User: How does a minibinder grip a site where acidic side chains surround a partly greasy, partly polar pocket? The target is a carboxymuconolactone decarboxylase family protein from Halobacteriales.

Target: MVRVPYVDPESFAGDPDLLETSMDEADLPEEYRDGFGTGTRHVHRAVGNNPGALRAFRESIRGFWEESGLTDREREMTILAAARATDARYEWHQHVRHALSVGLTPEEIRAVGRGEYDGFPEAEAALLAYVAGTAGGSVDDGTFDRFAERFDRETVVGTTMLAGSYAGLARALDAMGVEPEESFVGWELEGL

Starting 64-residue binder: RLYLQVLKYFREFKRLLAARGREFSIRDRRAFRAFLIRRAREDGFSGDDIARLAEVSDWFFYQI

The predicted pose of the binder on its target:
């Protein structure tokens, strides 16, 4: 299924720190702790066939996280909504765990996975609808205005760049056939 | 592995925040980086190893 090799971390030509990611499982509710901690990821090892591309992409994501203007909760909502809108199974599984770690509930995560945004507070519903349109490729004036009336311009742009970056990643992972981590499979919130 | 050592310091940092009634946010990253450097020095890591730990911490929080 994967169309490029997953680079071997022991012989990686670039900065090995770029292959790694981490999560403190203690931040997850106890019933959702399942061994997702620190380690390499398929996404990094696939993109890492071009070490410069991996660095460039990870640097851009770091920048958008720091500069989006979103809270940690709003950022993870954005990533999940973008994953849902692009049918990005890999990013969904990755970010369900991060969403839990920053306090989204399983019920909220399921609602995002079903595209059901009206049960959220108005600012969050506007954010989710805007992100879904941005990642899905169609944003009408009403969806934009609803969001832009509730967030400052810097945050509107930062959210747009963040959502667009994850939508682009979703397409790249699909094109290269990047597979979910083995530890992702069988998890309760796995379903999109 | 370096990520496991960064995780150890991150857990220490979160305990300090919790003692002050706070939770970690990505906005605390720079304070954590400074904490990590200080703690690694106290634990006797070399300057080169401290630099490496700090570099790992620069990627630790950002998820694709």
């Amino acid at each position: 299924m994967v169309r490029v090799p997953y680079v071997d971390p022991e012989s990686f030509a670039g900065d090995p720190d770029l292959l790694e990611t981490s999560m403190d499982e203690a931040d997850l509710p106890e019933e959702y702790r399942d061994g997702f901690g620190t380690g390499t990821r398929h996404v990094h090892r696939a993109v890492g066939n071009n070490p410069g591309a991996l660095r460039a992409f990870r640097e851009s994501i770091r920048g958008f996280w720091e500069e989006s203007g979103l809270t940690d909760r709003e950022r993870e909502m954005t990533i999940l909504a973008a994953a849902r809108a692009t049918d990005a199974r890999y990013e969904w599984h990755q970010h369900v765990r991060h969403a839990l770690s920053v306090g989204l509930t399983p019920e909220e995560i399921r609602a995002v996975g079903r595209g059901e945004y009206d049960g959220f507070p108005e600012a969050e519903a506007a954010l989710l609808a805007y992100v879904a349109g941005t990642a899905g490729g169609s944003v009408d004036d009403g969806t934009f205005d609803r969001f832009a009336e509730r967030f400052d311009r810097e945050t509107v742009v930062g959210t747009t760049m963040l959502a667009g970056s994850y939508a682009g990643l979703a397409r790249a992972l699909d094109a290269m056939g990047v597979e979910p981590e083995e530890s992702f499979v069988g998890w309760e919130l796995e379903g999109l | 592995r370096l990520y496991l050592q960064v995780l150890k310091y991150f857990r220490e940092f979160k305990r300090l925040l919790a003692a002050r009634g706070r939770e970690f946010s990505i906005r605390d990253r720079r304070a954590f980086r400074a904490f990590l450097i200080r703690r690694a020095r106290e634990d006797g890591f070399s300057g080169d190893d401290i630099a490496r730990l700090a570099e790992v911490s620069d990627w630790f929080f950002y998820q694709i």

Reply: It must complement the charges and offset the cost of stripping water from polar groups. All structures and binding effects here, however plausible, are computed rather than measured.

User: Binder Tyr3 touches target Asp17, Glu20 and Ser22, and binder Ile64 sits against Val43, Phe57 and Leu169. How does binding shift with Y3H+I64R?

Reply: Downward, in the prediction. His3 keeps only target Glu20 and Thr38. Arg64 pairs with target Glu91, but that may not repay burying a charge among hydrophobic residues.

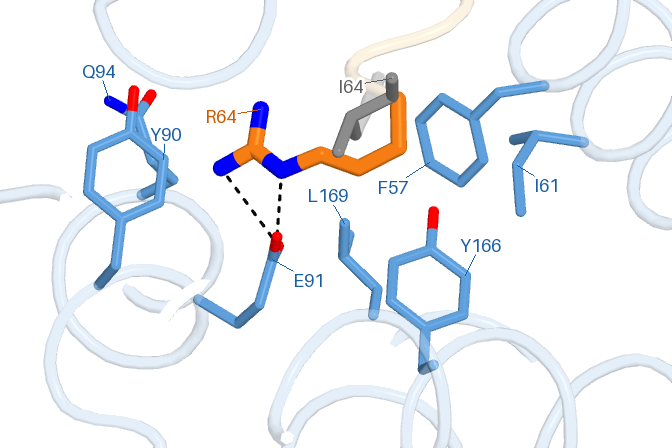
I64R near target Phe57 and Glu91, with the old side chain gray, the new orange and target residues blue. In every panel, a dashed line is a polar contact in that particular model; some don't hold up in repeat predictions, and the text doesn't count them.

User: Binder Gln63 lies on target Trp65 and His95 and hydrogen-bonds to His98. Does Y3H+Q63P impair binding?

Reply: No, predicted binding improves, and this becomes the working design. Pro63 gives up that hydrogen bond but keeps the packing and a backbone bond to target Tyr166. Its ring may stiffen the binder's tail.

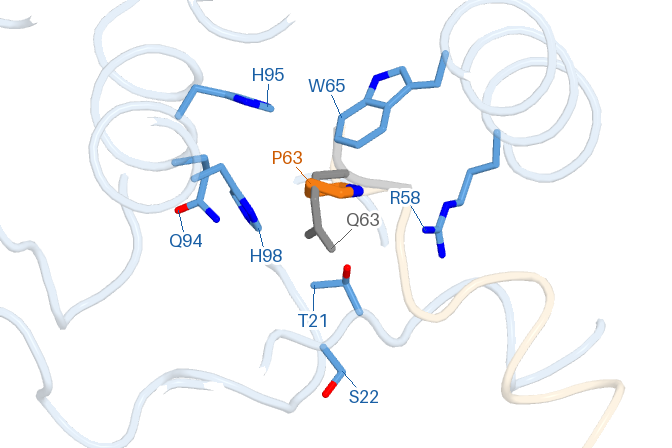
Q63P near target Trp65, His95 and His98.

User: Binder Ile26 touches target Trp65 and Asp72, while binder Arg52 pairs with Asp17. Any benefit from I26L+R52F?

Reply: None; it's a large predicted liability, with no reliable binding mode. Phenylalanine cannot replace the salt bridge, though either mutation could be responsible.

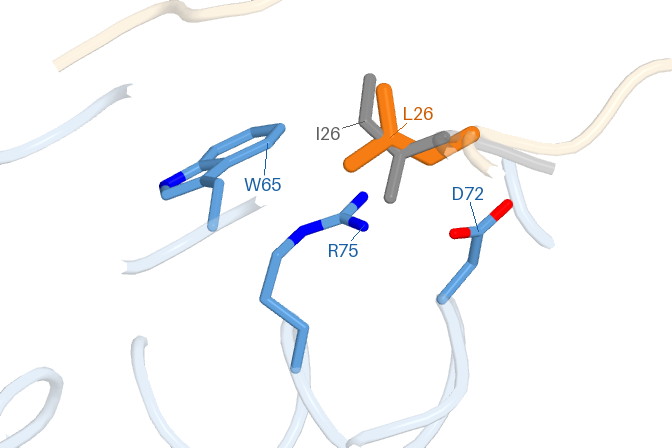
I26L near target Trp65 and Asp72.

User: Binder His3 rests on target Glu20 and Thr38, and Ile64 occupies the pocket. Could H3S+I64R boost binding?

Reply: No, predicted binding falls sharply, and the binder's placement becomes uncertain. Serine offers less surface, and arginine again may suit the pocket poorly.

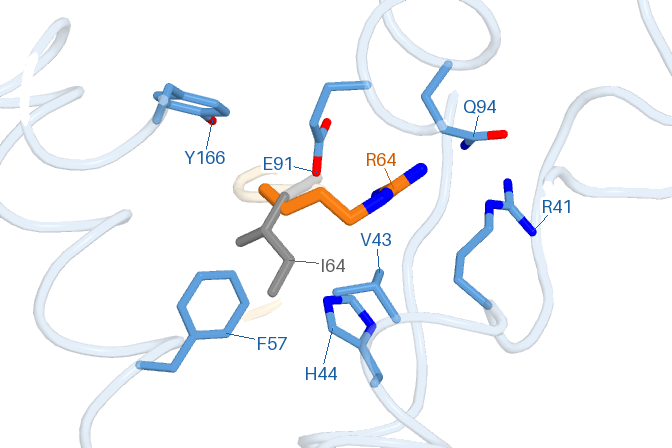
I64R near target Val43, Phe57 and Glu91.

User: Binder Leu7 and Arg11 both touch target Asp24, the arginine through a salt bridge. Evaluate the effect of L7A+R11M on affinity.

Reply: Predicted affinity decreases greatly, and no convincing complex emerges. Removing both bulk and positive charge probably loosens the first helix's hold.

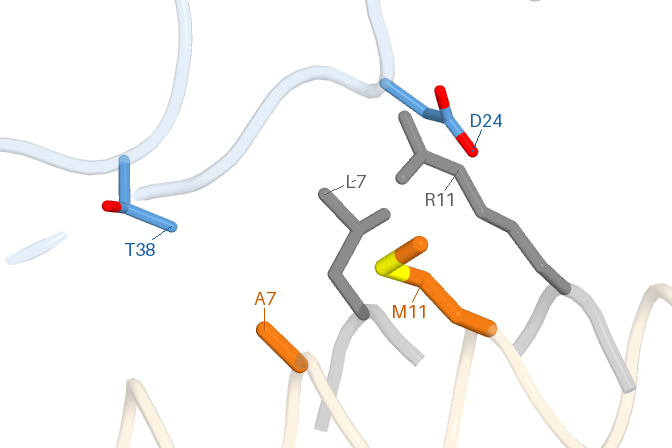
L7A and R11M near target Asp24 and Thr38.

User: Binder Arg27 grazes target Gly69 and Leu70, and binder Phe60 lies on Ser22. Is binding worse or better with R27V+F60Y?

Reply: Worse, the model suggests. Val27 has no lasting partner, while Tyr60 still lies on target Ser22. These small contact changes don't explain the decline.

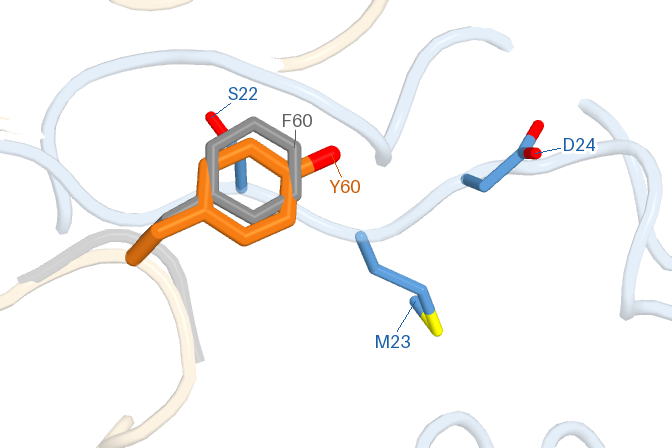
F60Y near target Ser22 and Met23.

User: Binder Leu7 touches target Asp24, and binder Glu55 sits near the like-charged Asp17. Does binding shift with L7A+E55M?

Reply: It shifts far downward in the prediction, leaving no dependable pose. Removing a repulsion should help, so the recurring L7A is a suspect, though it is never tested alone.

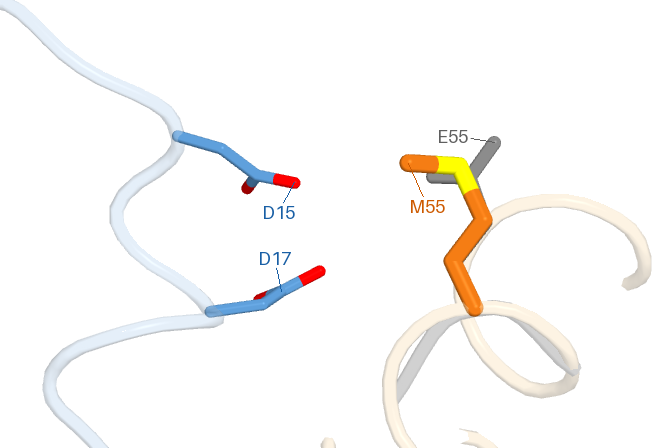
E55M near target Asp15 and Asp17.

User: Binder Arg29 pairs with target Glu66, and Phe60 contacts Ser22. Does R29N+F60Q impair binding?

Reply: Yes, modelled binding is impaired. Gln60 hydrogen-bonds to target Ser22 and the Thr21 backbone, but Asn29 scarcely reaches Glu66. The new bonds may not make up for the lost salt bridge and aromatic ring.

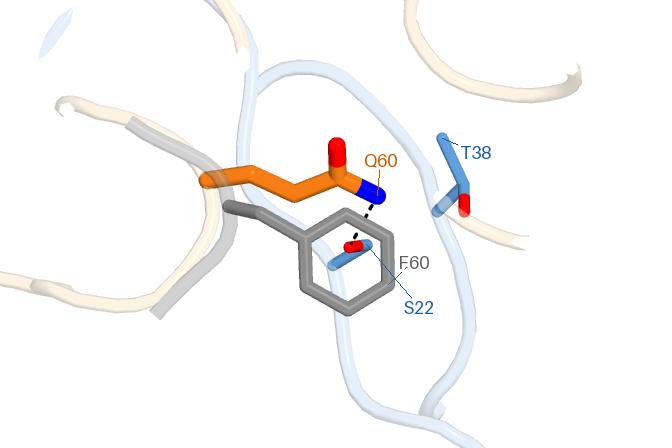
F60Q near target Ser22 and Thr38.

User: Binder Arg11 pairs with target Asp24, and Arg27 skims the Gly69 loop. Any benefit from R11N+R27E?

Reply: None. Predicted binding suffers badly, and the model cannot place the binder with confidence. Losing two positive charges and adding a negative one probably suits this acidic surface poorly.

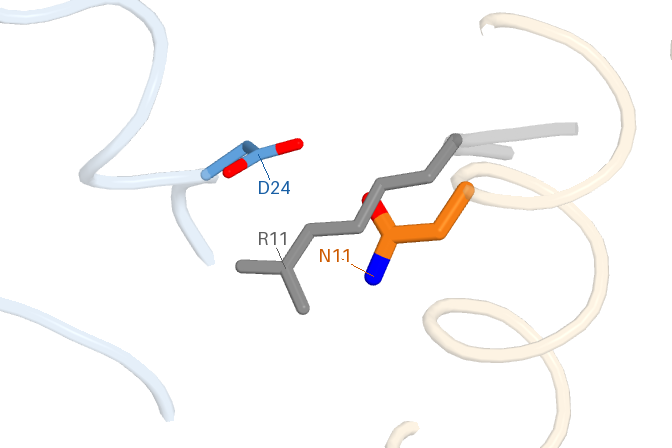
R11N near target Asp24.

User: Binder Glu55 neighbors target Asp17, and binder Phe61 brushes Trp65. Could E55L+F61I boost binding?

Reply: No, it is expected to reduce binding greatly. Leu55 makes no stable contact, and Ile61 still only brushes Trp65. Binder Ile26 loses target Trp65 and Ile64 loses target Ile61, hinting at disturbed packing despite the relieved repulsion.

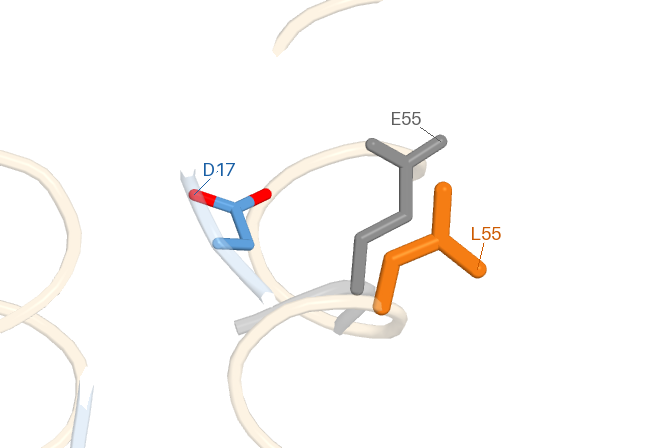
E55L near target Asp17.

User: Binder Leu2 has no regular partner, and Ile64 touches target Val43, His44, Phe57, Ile61 and Leu169. Evaluate L2H+I64L.

Reply: Predicted affinity increases, and both mutations join the working design. His2 hydrogen-bonds to target Asp17, and His3 now bonds to that residue's backbone and to Ser22. Leu64 trades target Leu169 for Arg58, and its backbone bonds to His95. Either end of the binder could supply the gain.

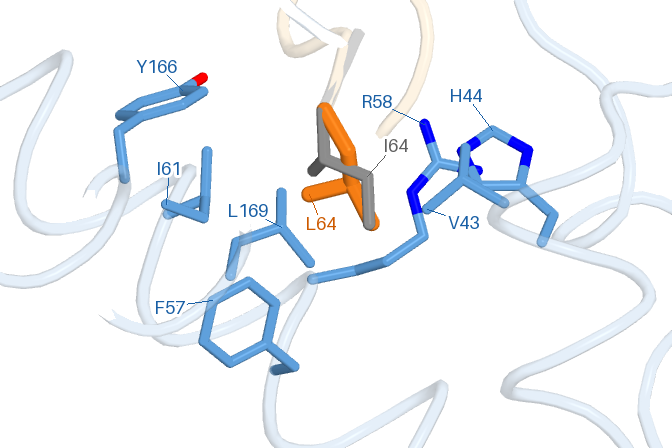
I64L near target His44, Phe57, Arg58 and Ile61.

User: Binder Trp59 lies on target Leu18, Arg58 and Glu59, while Phe61 grazes Trp65. Worse or better with W59L+F61L?

Reply: Better, by prediction, so both are carried forward. Leu59 contacts target Asp17, Leu18 and Arg58, whose backbone-linked hydrogen bond it also gains. Leu61 remains marginal, but binder Ile26 regains target Trp65. Smaller side chains may let the helices settle closer.

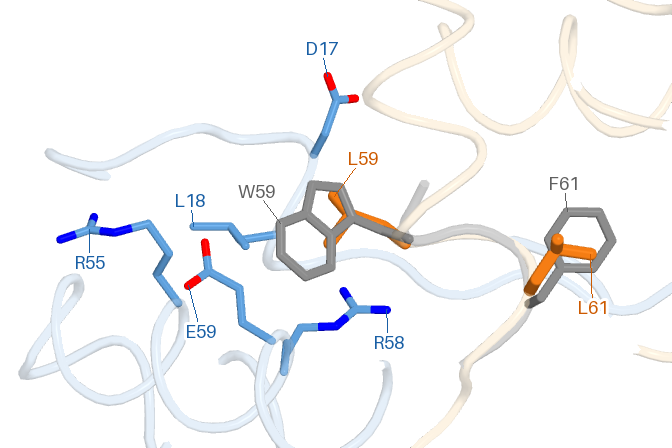
W59L and F61L near target Asp17, Leu18 and Arg58.

User: Binder His3 bonds to target Asp17 and Ser22, and Leu64 touches His44, Phe57, Arg58 and Ile61. How does binding shift with H3Y+L64I?

Reply: Steeply downward, as computed. Both starting residues return: Tyr3 makes backbone bonds to target Asp17 and Glu20 but none to Ser22, and Ile64 swaps target Ile61 for Leu169. Binder Pro63 loses its bond to Tyr166, so the different branching may reseat the tail.

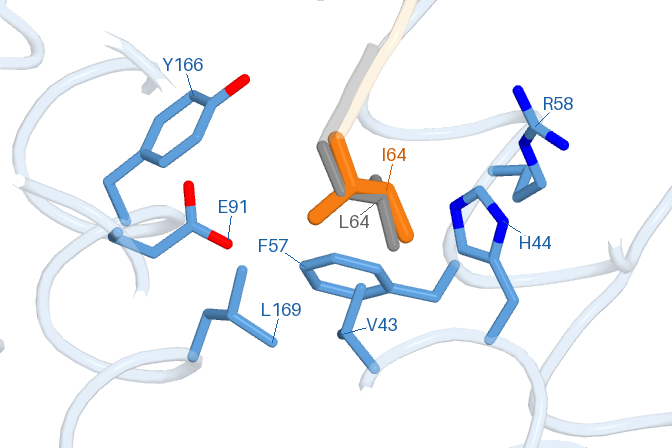
L64I near target Phe57, Tyr166 and Leu169.

User: Binder Leu4 rests on target Thr38, and binder Asp58 pairs with Arg62. Does L4R+D58R impair binding?

Reply: Yes, predicted binding weakens. Arg4 hardly reaches Thr38, and binder Arg58 puts a positive charge beside target Arg62, probably causing repulsion.

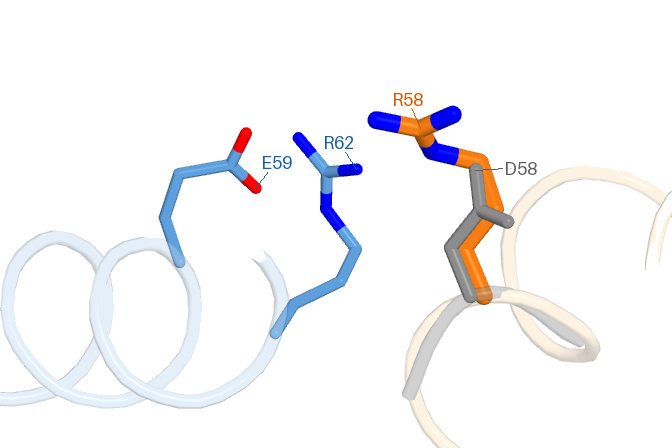
D58R near target Glu59 and Arg62.

User: Binder Leu7 contacts target Asp24, while binder Arg15 has no consistent partner. Any benefit from L7M+R15A?

Reply: None; the predicted loss is large. Met7 still touches Asp24 and Ala15 stays unengaged, yet binder His2 and His3 lose their hydrogen bonds to target Asp17. The first helix may have shifted.

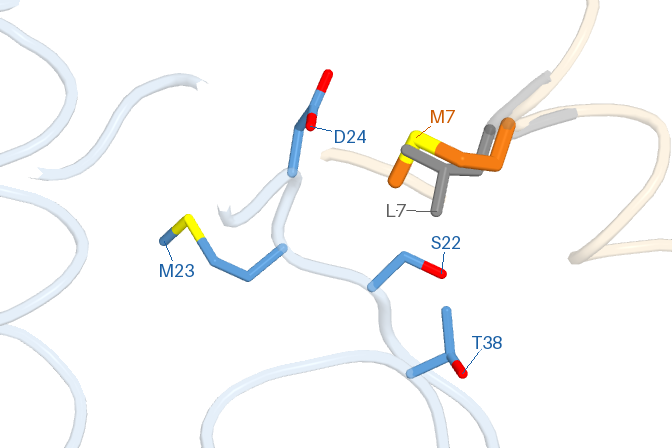
L7M near target Ser22, Asp24 and Thr38.

User: Binder Leu4 touches target Thr38, and Asp58 forms a salt bridge with Arg62. Could L4K+D58E boost binding?

Reply: No, predicted binding stays about level, and the working design stands. Lys4 keeps Thr38, and Glu58 touches target Arg62 without the salt bridge. Avoiding repulsion there may matter more than pairing.

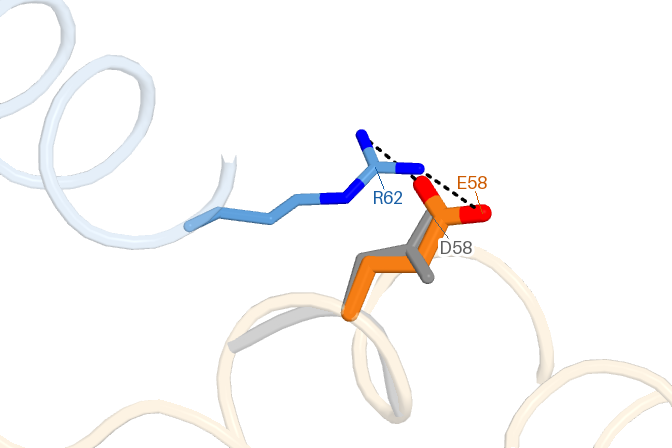
D58E near target Arg62.

User: Which design comes out best, and what does this target want?

Reply: The best carries L2H+Y3H+W59L+F61L+Q63P+I64L, with a confidently modelled interface and far better predicted binding than the start.

Final binder: RHHLQVLKYFREFKRLLAARGREFSIRDRRAFRAFLIRRAREDGFSGDDIARLAEVSDLFLYPL

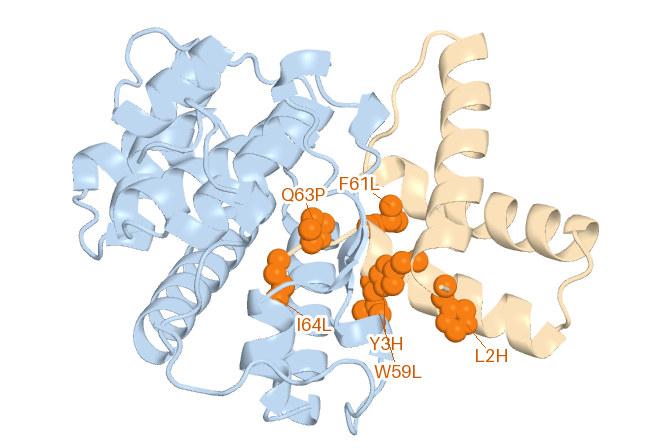
The whole final complex, with the target pale blue, the binder pale orange and side chains that differ from the start as orange spheres.

Because mutations come in pairs, individual preferences are inferences. The predictions favor a tail of Pro63 against target Trp65 and His98, and Leu64 in the pocket by Phe57 and Ile61. They favor hydrogen-bonding histidines at binder positions 2 and 3 near target Asp17, leucines at 7, 59 and 61, Ile26 against target Trp65, and Phe60 over target Ser22.

They also favor positive side chains facing the acidic rim: binder Arg11 and Lys14 at target Asp24, Arg29 at Glu66, and Arg52 at Asp15 and Asp17. Binder position 58 accepts either acid, and position 4 appears to tolerate lysine. The changes to avoid are arginine at 58 or 64, replacing Leu7, making Glu55 hydrophobic, and stripping away the binder's arginines.